User: The target is a lysozyme inhibitor LprI family protein from the Pseudomonas aeruginosa group.

Target sequence: MNGPDSYNTQVQYMCIEEEHKKWDKRLNDAYKVVLSSRVNAPAWKIAQRKWLQFRDAQCGIYNFKERGSGGGVEQAICELNLTIDRALQLEDDSWPS

Starting antibody Fv: VH: EVQLVESGGGLVQPKGSLKLSCAASGFDFEYVFMNWVRQAPGKGLEWVARISPKLHKYVTYYADSVKDRFTISRDDSQSMLYLQMNNLKTEDTAMYYCVRAPSDYWGQGTSVTVSS VL: DIQMTQSPASLSASVGETVTITCRASGNIGRRLAWFQQKQGKSPQLLVYNANNLADGVPSRFSGSGSGTQYSLKINSLQPEDFGSYYCQHSSRSSDTFGGGTKLEIK

Computed backbone of the complex, before any changes:
Amino acid sequence: MNGPDSYNTQVQYMCIEEEHKKWDKRLNDAYKVVLSSRVNAPAWKIAQRKWLQFRDAQCGIYNFKERGSGGGVEQAICELNLTIDRALQLEDDSWPS
Amino acid sequence: EVQLVESGGGLVQPKGSLKLSCAASGFDFEYVFMNWVRQAPGKGLEWVARISPKLHKYVTYYADSVKDRFTISRDDSQSMLYLQMNNLKTEDTAMYYCVRAPSDYWGQGTSVTVSS
Amino acid sequence: DIQMTQSPASLSASVGETVTITCRASGNIGRRLAWFQQKQGKSPQLLVYNANNLADGVPSRFSGSGSGTQYSLKINSLQPEDFGSYYCQHSSRSSDTFGGGTKLEIK
């Protein structure tokens, strides 16, 4: 492959994936508290499905084959950032009121 | 099916202590805010205490009438909710209910009588 | 802290009548208000959440309304099973507050 640049890109991707797994767990824990805290849980389930569809579409924009491995890193950063934003929103929404 | 079963009530003298328990089943207890609510004989409902889930670091809240005398706690591994009641007063005499947020499931209650 | 003032404290009515129970909050609670029914010797049951949404299985003769500081529970065409006590509740992050209750009795 492309020597040090490919190795550095692979290391970035692995760090992003590891962080994404932590935030995905945090998001899912917050989601479970929201569902437990709300009488309108079906509406929250619909919102979560649509959010996932949005994340996949938005971050899919960065999947360029012409950019080599760099496009994969941008997509992974996009997915991580949107997952962080959603997790924090759900944690705030999980409080009574 | 969701069940909340309170225990540990009884007769106790003023300034005494009592620990109530609530066994929960039928739901993922660790993700739920839990409350104690009491009702004195012939009286209305009074919220007593709340404990947040692990997500919110088990933060606790109390009604002014019980603050510094009562302690709410939970054990998620056993799906148990607790209420430690210290320095009991006759006005603490009530049926005590274990209540899951958003108050959609209530136990049948355990009776506490504080009397000389 | 928000205080909830519920009225009337007791109410006598006949089967088939329409009754209204009110709850006043000491400040704006943004429709974060629930109504509960408690039959004698039983635990409370949720009727209405977020001021005007019926809980599952609650008959359509029950309705909630209100905003800001004033809220009402209306029971159309009372049935024998509707007699008992009713409570409003406001929830915040740090506390719950119940109204004083309304005992609904057969005239």
């Amino acid at each position: 492959m492309n020597g040090p640049d490919s190795y550095n890109t692979q290391v970035q991707y692995m760090c992003i994936e590891e962080e994404h797994k932590k935030w995905d767990k945090r998001l899912n824990d917050a989601y479970k508290v929201v569902l437990s805290s709300r009488v309108n849980a079906p509406a929250w389930k619909i919102a979560q499905r649509k959010w996932l569809q949005f994340r996949d579409a938005q971050c899919g924009i960065y999947n360029f084959k012409e950019r080599g491995s760099g496009g994969g890193v941008e997509q992974a950063i996009c997915e991580l950032n949107l997952t962080i934003d959603r997790a924090l929103q759900l944690e705030d929404d999980s409080w009574p009121s | 099916e969701v069940q909340l079963v309170e225990s540990g009530g009884g007769l106790v003298q003023p300034k005494g202590s009592l620990k109530l328990s609530c066994a929960a089943s039928g739901f993922d207890f660790e993700y739920v805010f839990m409350n104690w609510v009491r009702q004195a004989p012939g009286k209305g409902l009074e919220w007593v205490a709340r404990i947040s889930p692990k997500l919110h670091k088990y933060v606790t809240y109390y009604a002014d009438s019980v603050k510094d005398r009562f302690t709410i706690s939970r054990d998620d591994s056993q799906s148990m909710l607790y209420l430690q009641m210290n320095n009991l007063k006759t006005e603490d005499t009530a049926m005590y209910y274990c209540v899951r947020a958003p108050s959609d499931y209530w136990g049948q209650g355990t009776s506490v009588t504080v009397s000389s | 802290d928000i205080q909830m003032t519920q009225s009337p404290a007791s109410l006598s009515a006949s089967v088939g009548e329409t009754v209204t129970i009110t709850c006043r909050a000491s400040g704006n609670i943004g429709r974060r208000l629930a109504w509960f029914q408690q039959k004698q010797g039983k635990s409370p049951q949720l009727l209405v959440y977020n001021a005007n949404n019926l809980a599952d299985g609650v008959p359509s003769r029950f309705s909630g309304s209100g905003s800001g500081t004033q809220y009402s529970l209306k029971i159309n065409s009372l049935q024998p099973e509707d007699f008992g006590s009713y409570y409003c509740q406001h929830s915040s992050r740090s506390s719950d507050t119940f109204g004083g209750g309304t005992k609904l009795e057969i005239k």

Expert: Every structure and outcome here is a computed prediction, not an experimental result.

User: Numbering each chain sequentially, would the VH Phe33Ile/VL Tyr49Lys variant outcompete the starting design, our reference?

Expert: No, it is predicted to lose by a wide margin. In the reference, VH Phe33 of CDR-H1 rests against target Val33, Trp95 and Pro96, while framework residue VL Tyr49 covers target Val39. The variant has no reliable pose. Removing aromatic rings from nonpolar patches may be the cost, but neither mutation can be singled out.

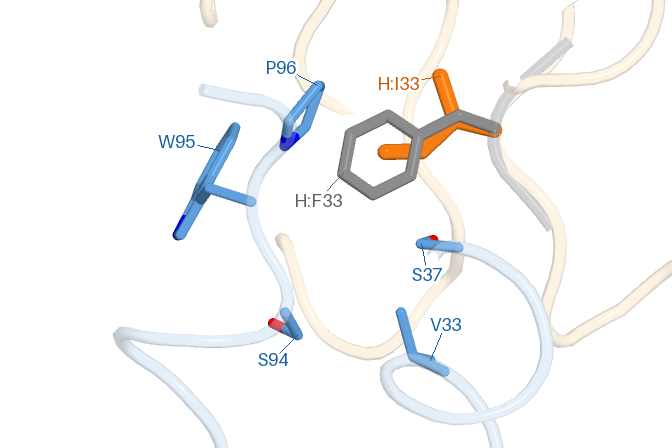
VH Phe33Ile, with the old side chain gray, the new one orange, and target Val33, Ser37, Ser94, Trp95 and Pro96 blue. Dashes in these pictures mark polar contacts in a single prediction; the text follows the consensus of the predictions, so the two can differ.

User: Tell me whether VH Phe33Met/VL Arg93His leaves binding better or worse.

Expert: Much worse, by prediction. VH Met33 keeps target Pro96 but loses Val33 and Trp95. In CDR-L3, VL Arg93 lies against target Trp95 and shares a backbone-to-backbone hydrogen bond with Pro96, whereas histidine only touches Pro96. Both positions let go of target Trp95, which may explain the drop.

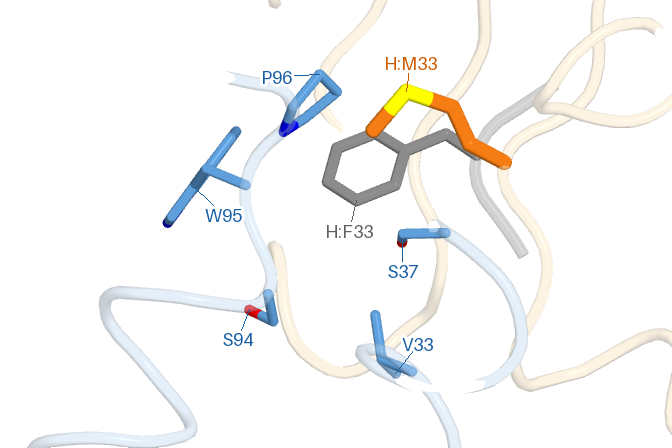
VH Phe33Met beside target Val33, Trp95 and Pro96.

User: Would VH Phe33Tyr make the binder better?

Expert: Probably not; it looks far worse. Phenylalanine contacts target Val33, Trp95 and Pro96, but the tyrosine variant cannot be placed with confidence. The added hydroxyl may be poorly accommodated in this nonpolar spot, though there are no contacts to confirm that.

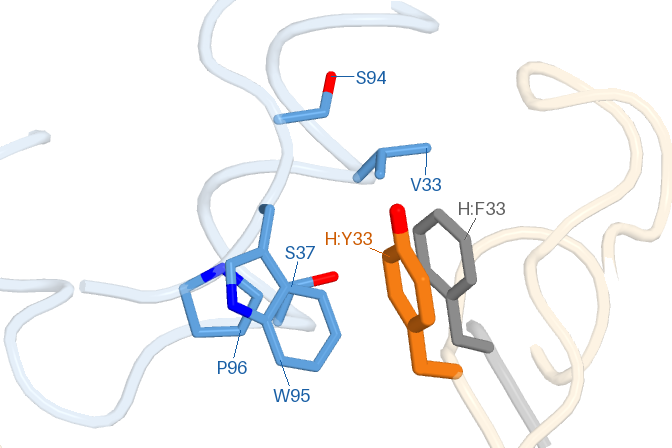
VH Phe33Tyr with target Val33, Trp95 and Pro96.

User: Where does VH Tyr31Phe/VH Leu55Pro land relative to the reference?

Expert: On par in the predictions, so the reference stays. VH Phe31 keeps tyrosine's contacts with target Asp29, Lys32 and Val33 and adds a backbone hydrogen bond to Ser36, suggesting the hydroxyl is dispensable. In CDR-H2, VH Pro55 retains target Asp29 and Val33 but gives up Ala30 and Glu91.

Nearby, VH Ser52 meets target Trp95, and VH His56 reaches target Val33 and bonds to the Glu91 backbone, while VL Arg93 loses its backbone bond. Gains and losses may cancel.

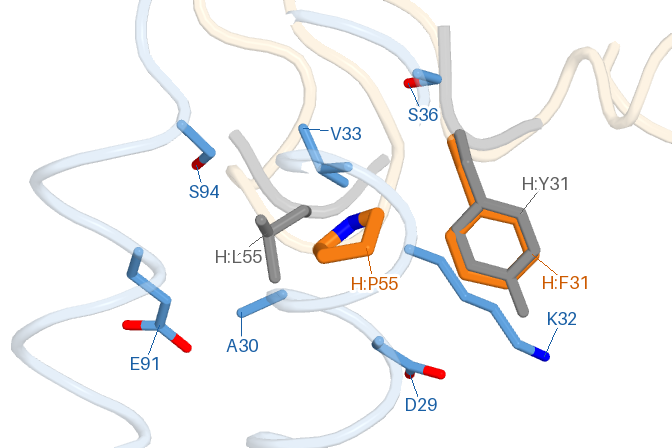
VH Tyr31Phe/VH Leu55Pro among target Asp29, Ala30, Lys32, Val33, Ser36 and Glu91.

User: Indicate whether VH Tyr31Arg raises, lowers or preserves binding.

Expert: It sharply lowers predicted binding. Arginine still touches target Lys32 and Val33 but loses Asp29, and it brings a positive charge close to that lysine. The VL Arg93 backbone bond also disappears. Repulsion and the missing ring are the likely causes.

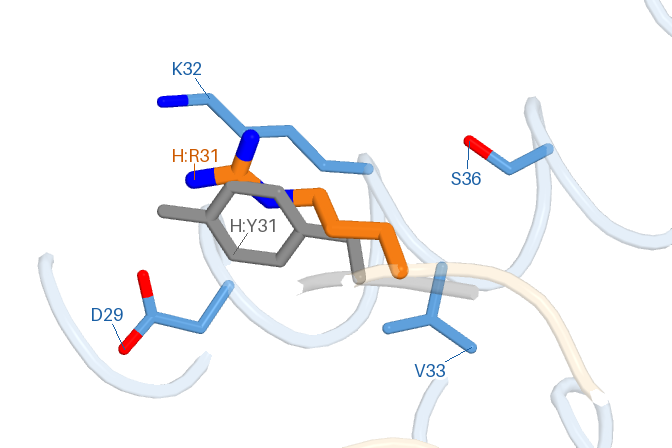
VH Tyr31Arg near target Asp29, Lys32, Val33 and Ser36.

User: I'm deciding whether to order VL Tyr49His. Does it bind better or worse than the reference?

Expert: Neither; predicted binding is about the same, and the mutation is not kept. Histidine covers target Val39 as tyrosine does, so a smaller ring seems sufficient. The VL Arg93 backbone bond is lost here too, suggesting that it matters little by itself.

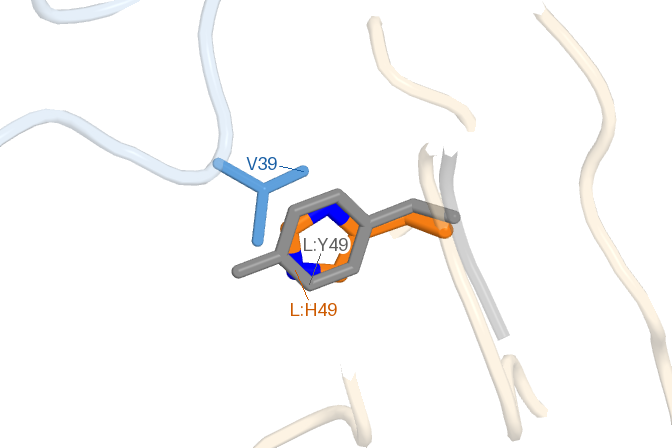
VL Tyr49His next to target Val39.

User: Would VL Arg93Leu outcompete the reference?

Expert: No, it is expected to lose heavily. Leucine touches target Trp95 and Pro96 without the backbone bond. VH Phe33 also loses target Trp95, although VH Tyr31 gains a backbone bond to target Ser36. Disturbed packing around the tryptophan may contribute, but the contacts only partly explain so large a drop.

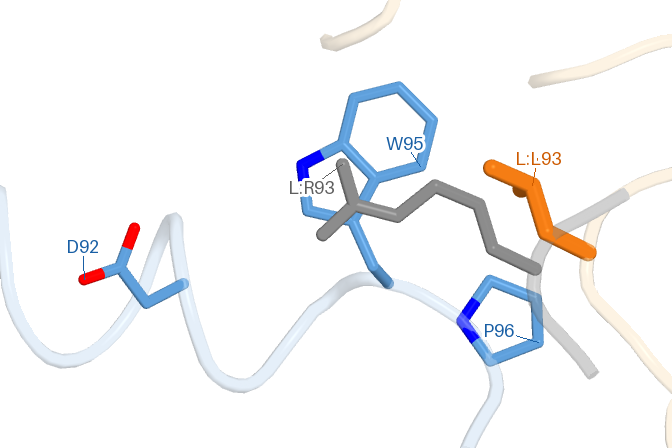
VL Arg93Leu with target Asp92, Trp95 and Pro96.

User: Tell me whether VH Ala101Val/VL Arg32Lys leaves binding better or worse.

Expert: Better, by prediction, and this variant becomes the reference. In CDR-H3, VH Ala101 only grazes target Ser36, whereas valine reaches Pro96. In CDR-L1, VL Lys32 contacts target Ser97 just as arginine does. The branched valine plausibly fills spare room, but the gain belongs to the pair, since neither mutation is tested alone.

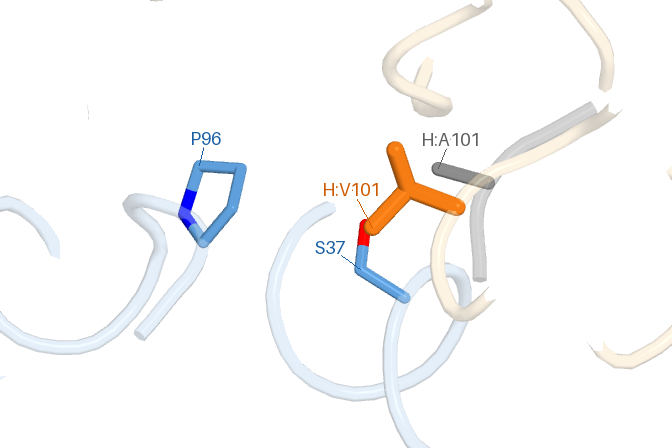
VH Ala101Val beside target Ser37 and Pro96.

User: Would VH Asp28Met/VL Arg93Tyr improve on this new reference?

Expert: Probably not; it looks unchanged, so neither mutation is kept. VH Asp28 has no stable target contact, while methionine reaches target Lys32. VL Arg93 forms a salt bridge with target Asp92 in this reference; tyrosine gives that up, keeps Trp95 and makes the backbone bond with Pro96. Its flat ring may stand in for arginine's flat guanidinium group, unless the methionine is masking a loss.

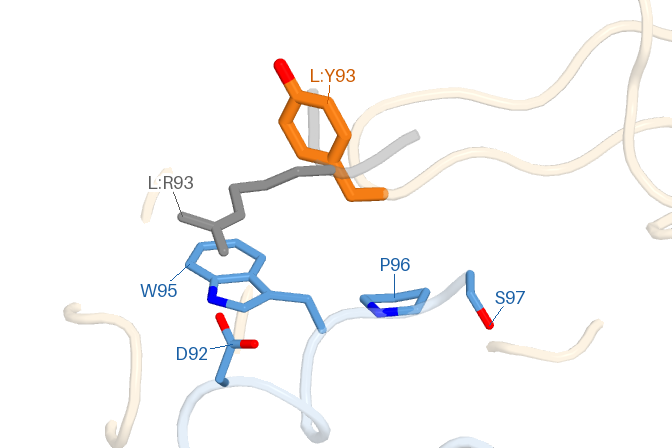
VL Arg93Tyr near target Asp92, Trp95, Pro96 and Ser97.

User: Where does VH Ser52Ala land?

Expert: Level with the reference in the predictions, and it is set aside. Neither serine nor alanine contacts the target consistently, so the hydroxyl seems to contribute little. VH Val59 picks up target Trp95 without evident benefit.

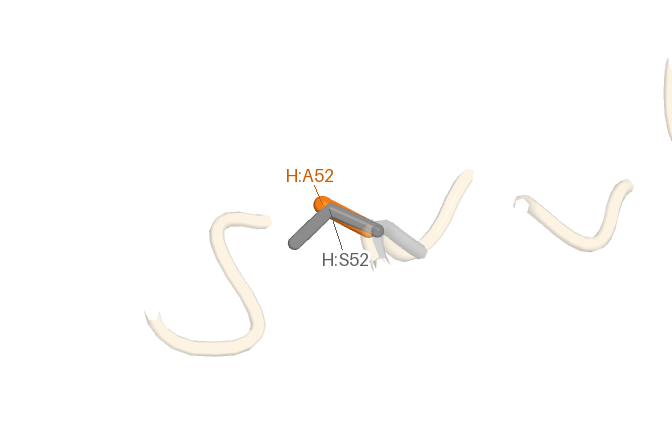
VH Ser52Ala, with no target residue close enough to draw.

User: Does VL Lys32His raise, lower or preserve binding?

Expert: It preserves predicted binding, and the reference keeps lysine. Both side chains lie against Ser97, the last residue of the target sequence, so this contact apparently does not need a full positive charge.

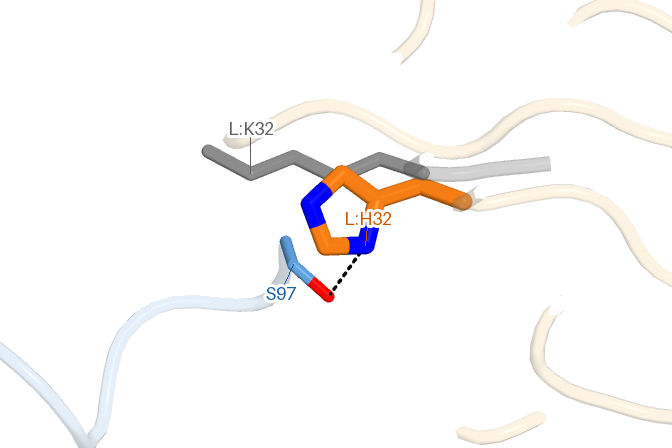
VL Lys32His next to target Ser97.

User: I'm considering ordering VH His56Trp. Does it bind better or worse?

Expert: Neither; modelled binding is about equal, so histidine stays. Tryptophan retains the hydrogen bond to target Ser94 and the contact with Trp95, and adds Glu91. VH Val59 also meets target Trp95, and VL Arg93 bonds to the target Asp92 backbone. These extras bring no clear gain, perhaps because histidine already supplies what matters.

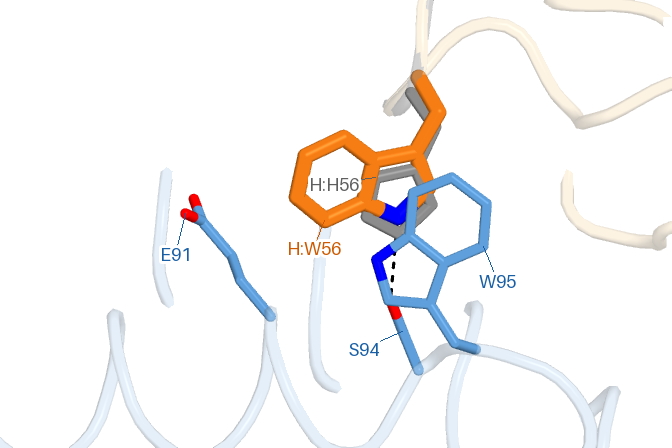
VH His56Trp among target Glu91, Ser94 and Trp95.

User: Would VH Tyr31Thr/VH His56Lys outcompete the reference?

Expert: No, it is predicted to fall far behind. VH Thr31 trades tyrosine's packing against target Lys32 and Val33 for a hydrogen bond to Ser36. VH Lys56 maintains histidine's interactions with target Ser94 and Trp95 and adds a bond to the Glu91 backbone. Losing the ring at VH 31 is the likelier cause, consistent with VH Tyr31Arg, though the new lysine may contribute.

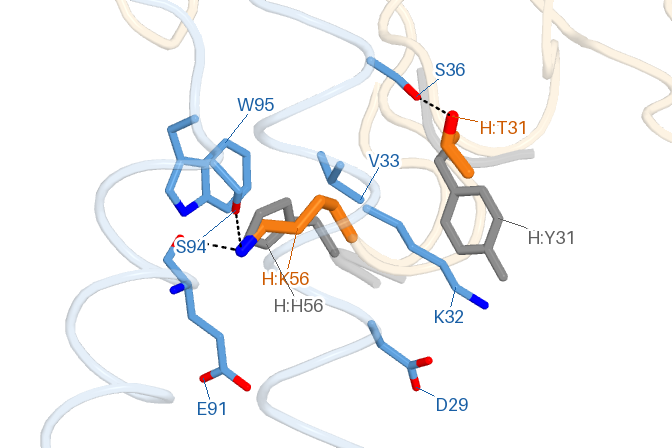
VH Tyr31Thr/VH His56Lys with target Lys32, Val33, Ser36, Glu91, Ser94 and Trp95.

User: Tell me whether VH Phe33Trp leaves binding better or worse.

Expert: Predicted binding is better, making this the reference. Phenylalanine rests against target Ser94, Trp95 and Pro96; tryptophan keeps the latter two and hydrogen-bonds to the Ser94 backbone. VH Tyr31 gains a backbone bond to target Ser36, and VH Val101 shifts from target Pro96 to Ser37. The indole probably combines aromatic packing with an NH donor placed where tyrosine's hydroxyl cannot serve.

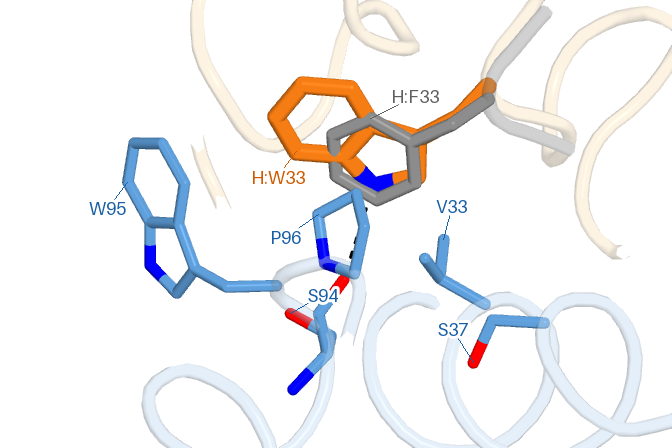
VH Phe33Trp beside target Val33, Ser37, Ser94, Trp95 and Pro96.

User: Would VL Lys32His make the binder better in this background?

Expert: Probably not; it again looks unchanged, and lysine stays. Histidine keeps the contact with target Ser97 and adds a hydrogen bond to its backbone. VL Arg93 gains a salt bridge to target Asp92, while VL Leu46 loses target Val39. The position seems tolerant in both backgrounds.

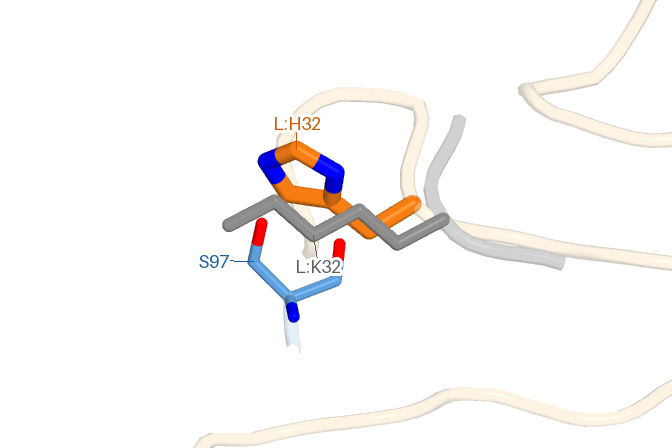
VL Lys32His with target Ser97.

User: Which design is best overall?

Expert: The one carrying VH Phe33Trp/VH Ala101Val/VL Arg32Lys. It is predicted to bind better than the start, with a confidently modelled interface.

Its sequence: VH: EVQLVESGGGLVQPKGSLKLSCAASGFDFEYVWMNWVRQAPGKGLEWVARISPKLHKYVTYYADSVKDRFTISRDDSQSMLYLQMNNLKTEDTAMYYCVRVPSDYWGQGTSVTVSS VL: DIQMTQSPASLSASVGETVTITCRASGNIGRKLAWFQQKQGKSPQLLVYNANNLADGVPSRFSGSGSGTQYSLKINSLQPEDFGSYYCQHSSRSSDTFGGGTKLEIK

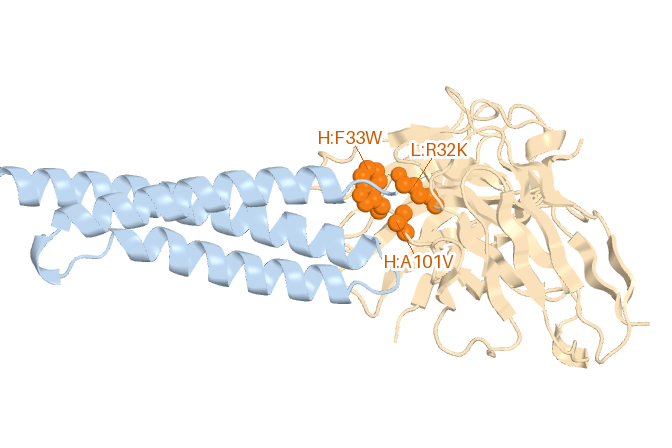
The whole complex, with the target pale blue, the binder pale orange and the mutated side chains as orange spheres.

User: What does this target want from a binder?

Expert: The predictions favor aromatic packing around target Val33, Trp95 and Pro96. Tryptophan does best at VH 33, where it also bonds to the target Ser94 backbone. VH 31 suits tyrosine, or apparently phenylalanine, against target Lys32 and Val33. Beside target Trp95, VL 93 suits arginine and possibly tyrosine, while VH 56 accepts histidine or tryptophan, both bonding to target Ser94.

VH Val101 is favored together with VL Lys32, although histidine serves equally at VL 32. Around this core, VH Pro53 and VH Leu55 cover target Val33, while VH Pro102, VL Leu46 and a ring at VL 49 cover target Val39.

The predictions argue against tyrosine at VH 33, arginine at VH 31 and leucine at VL 93. Aliphatic residues at VH 33 and threonine at VH 31 also look unfavorable, though they appear only in paired mutations. Extra contacts at the edges seem to count for less than a good aromatic fit at the center.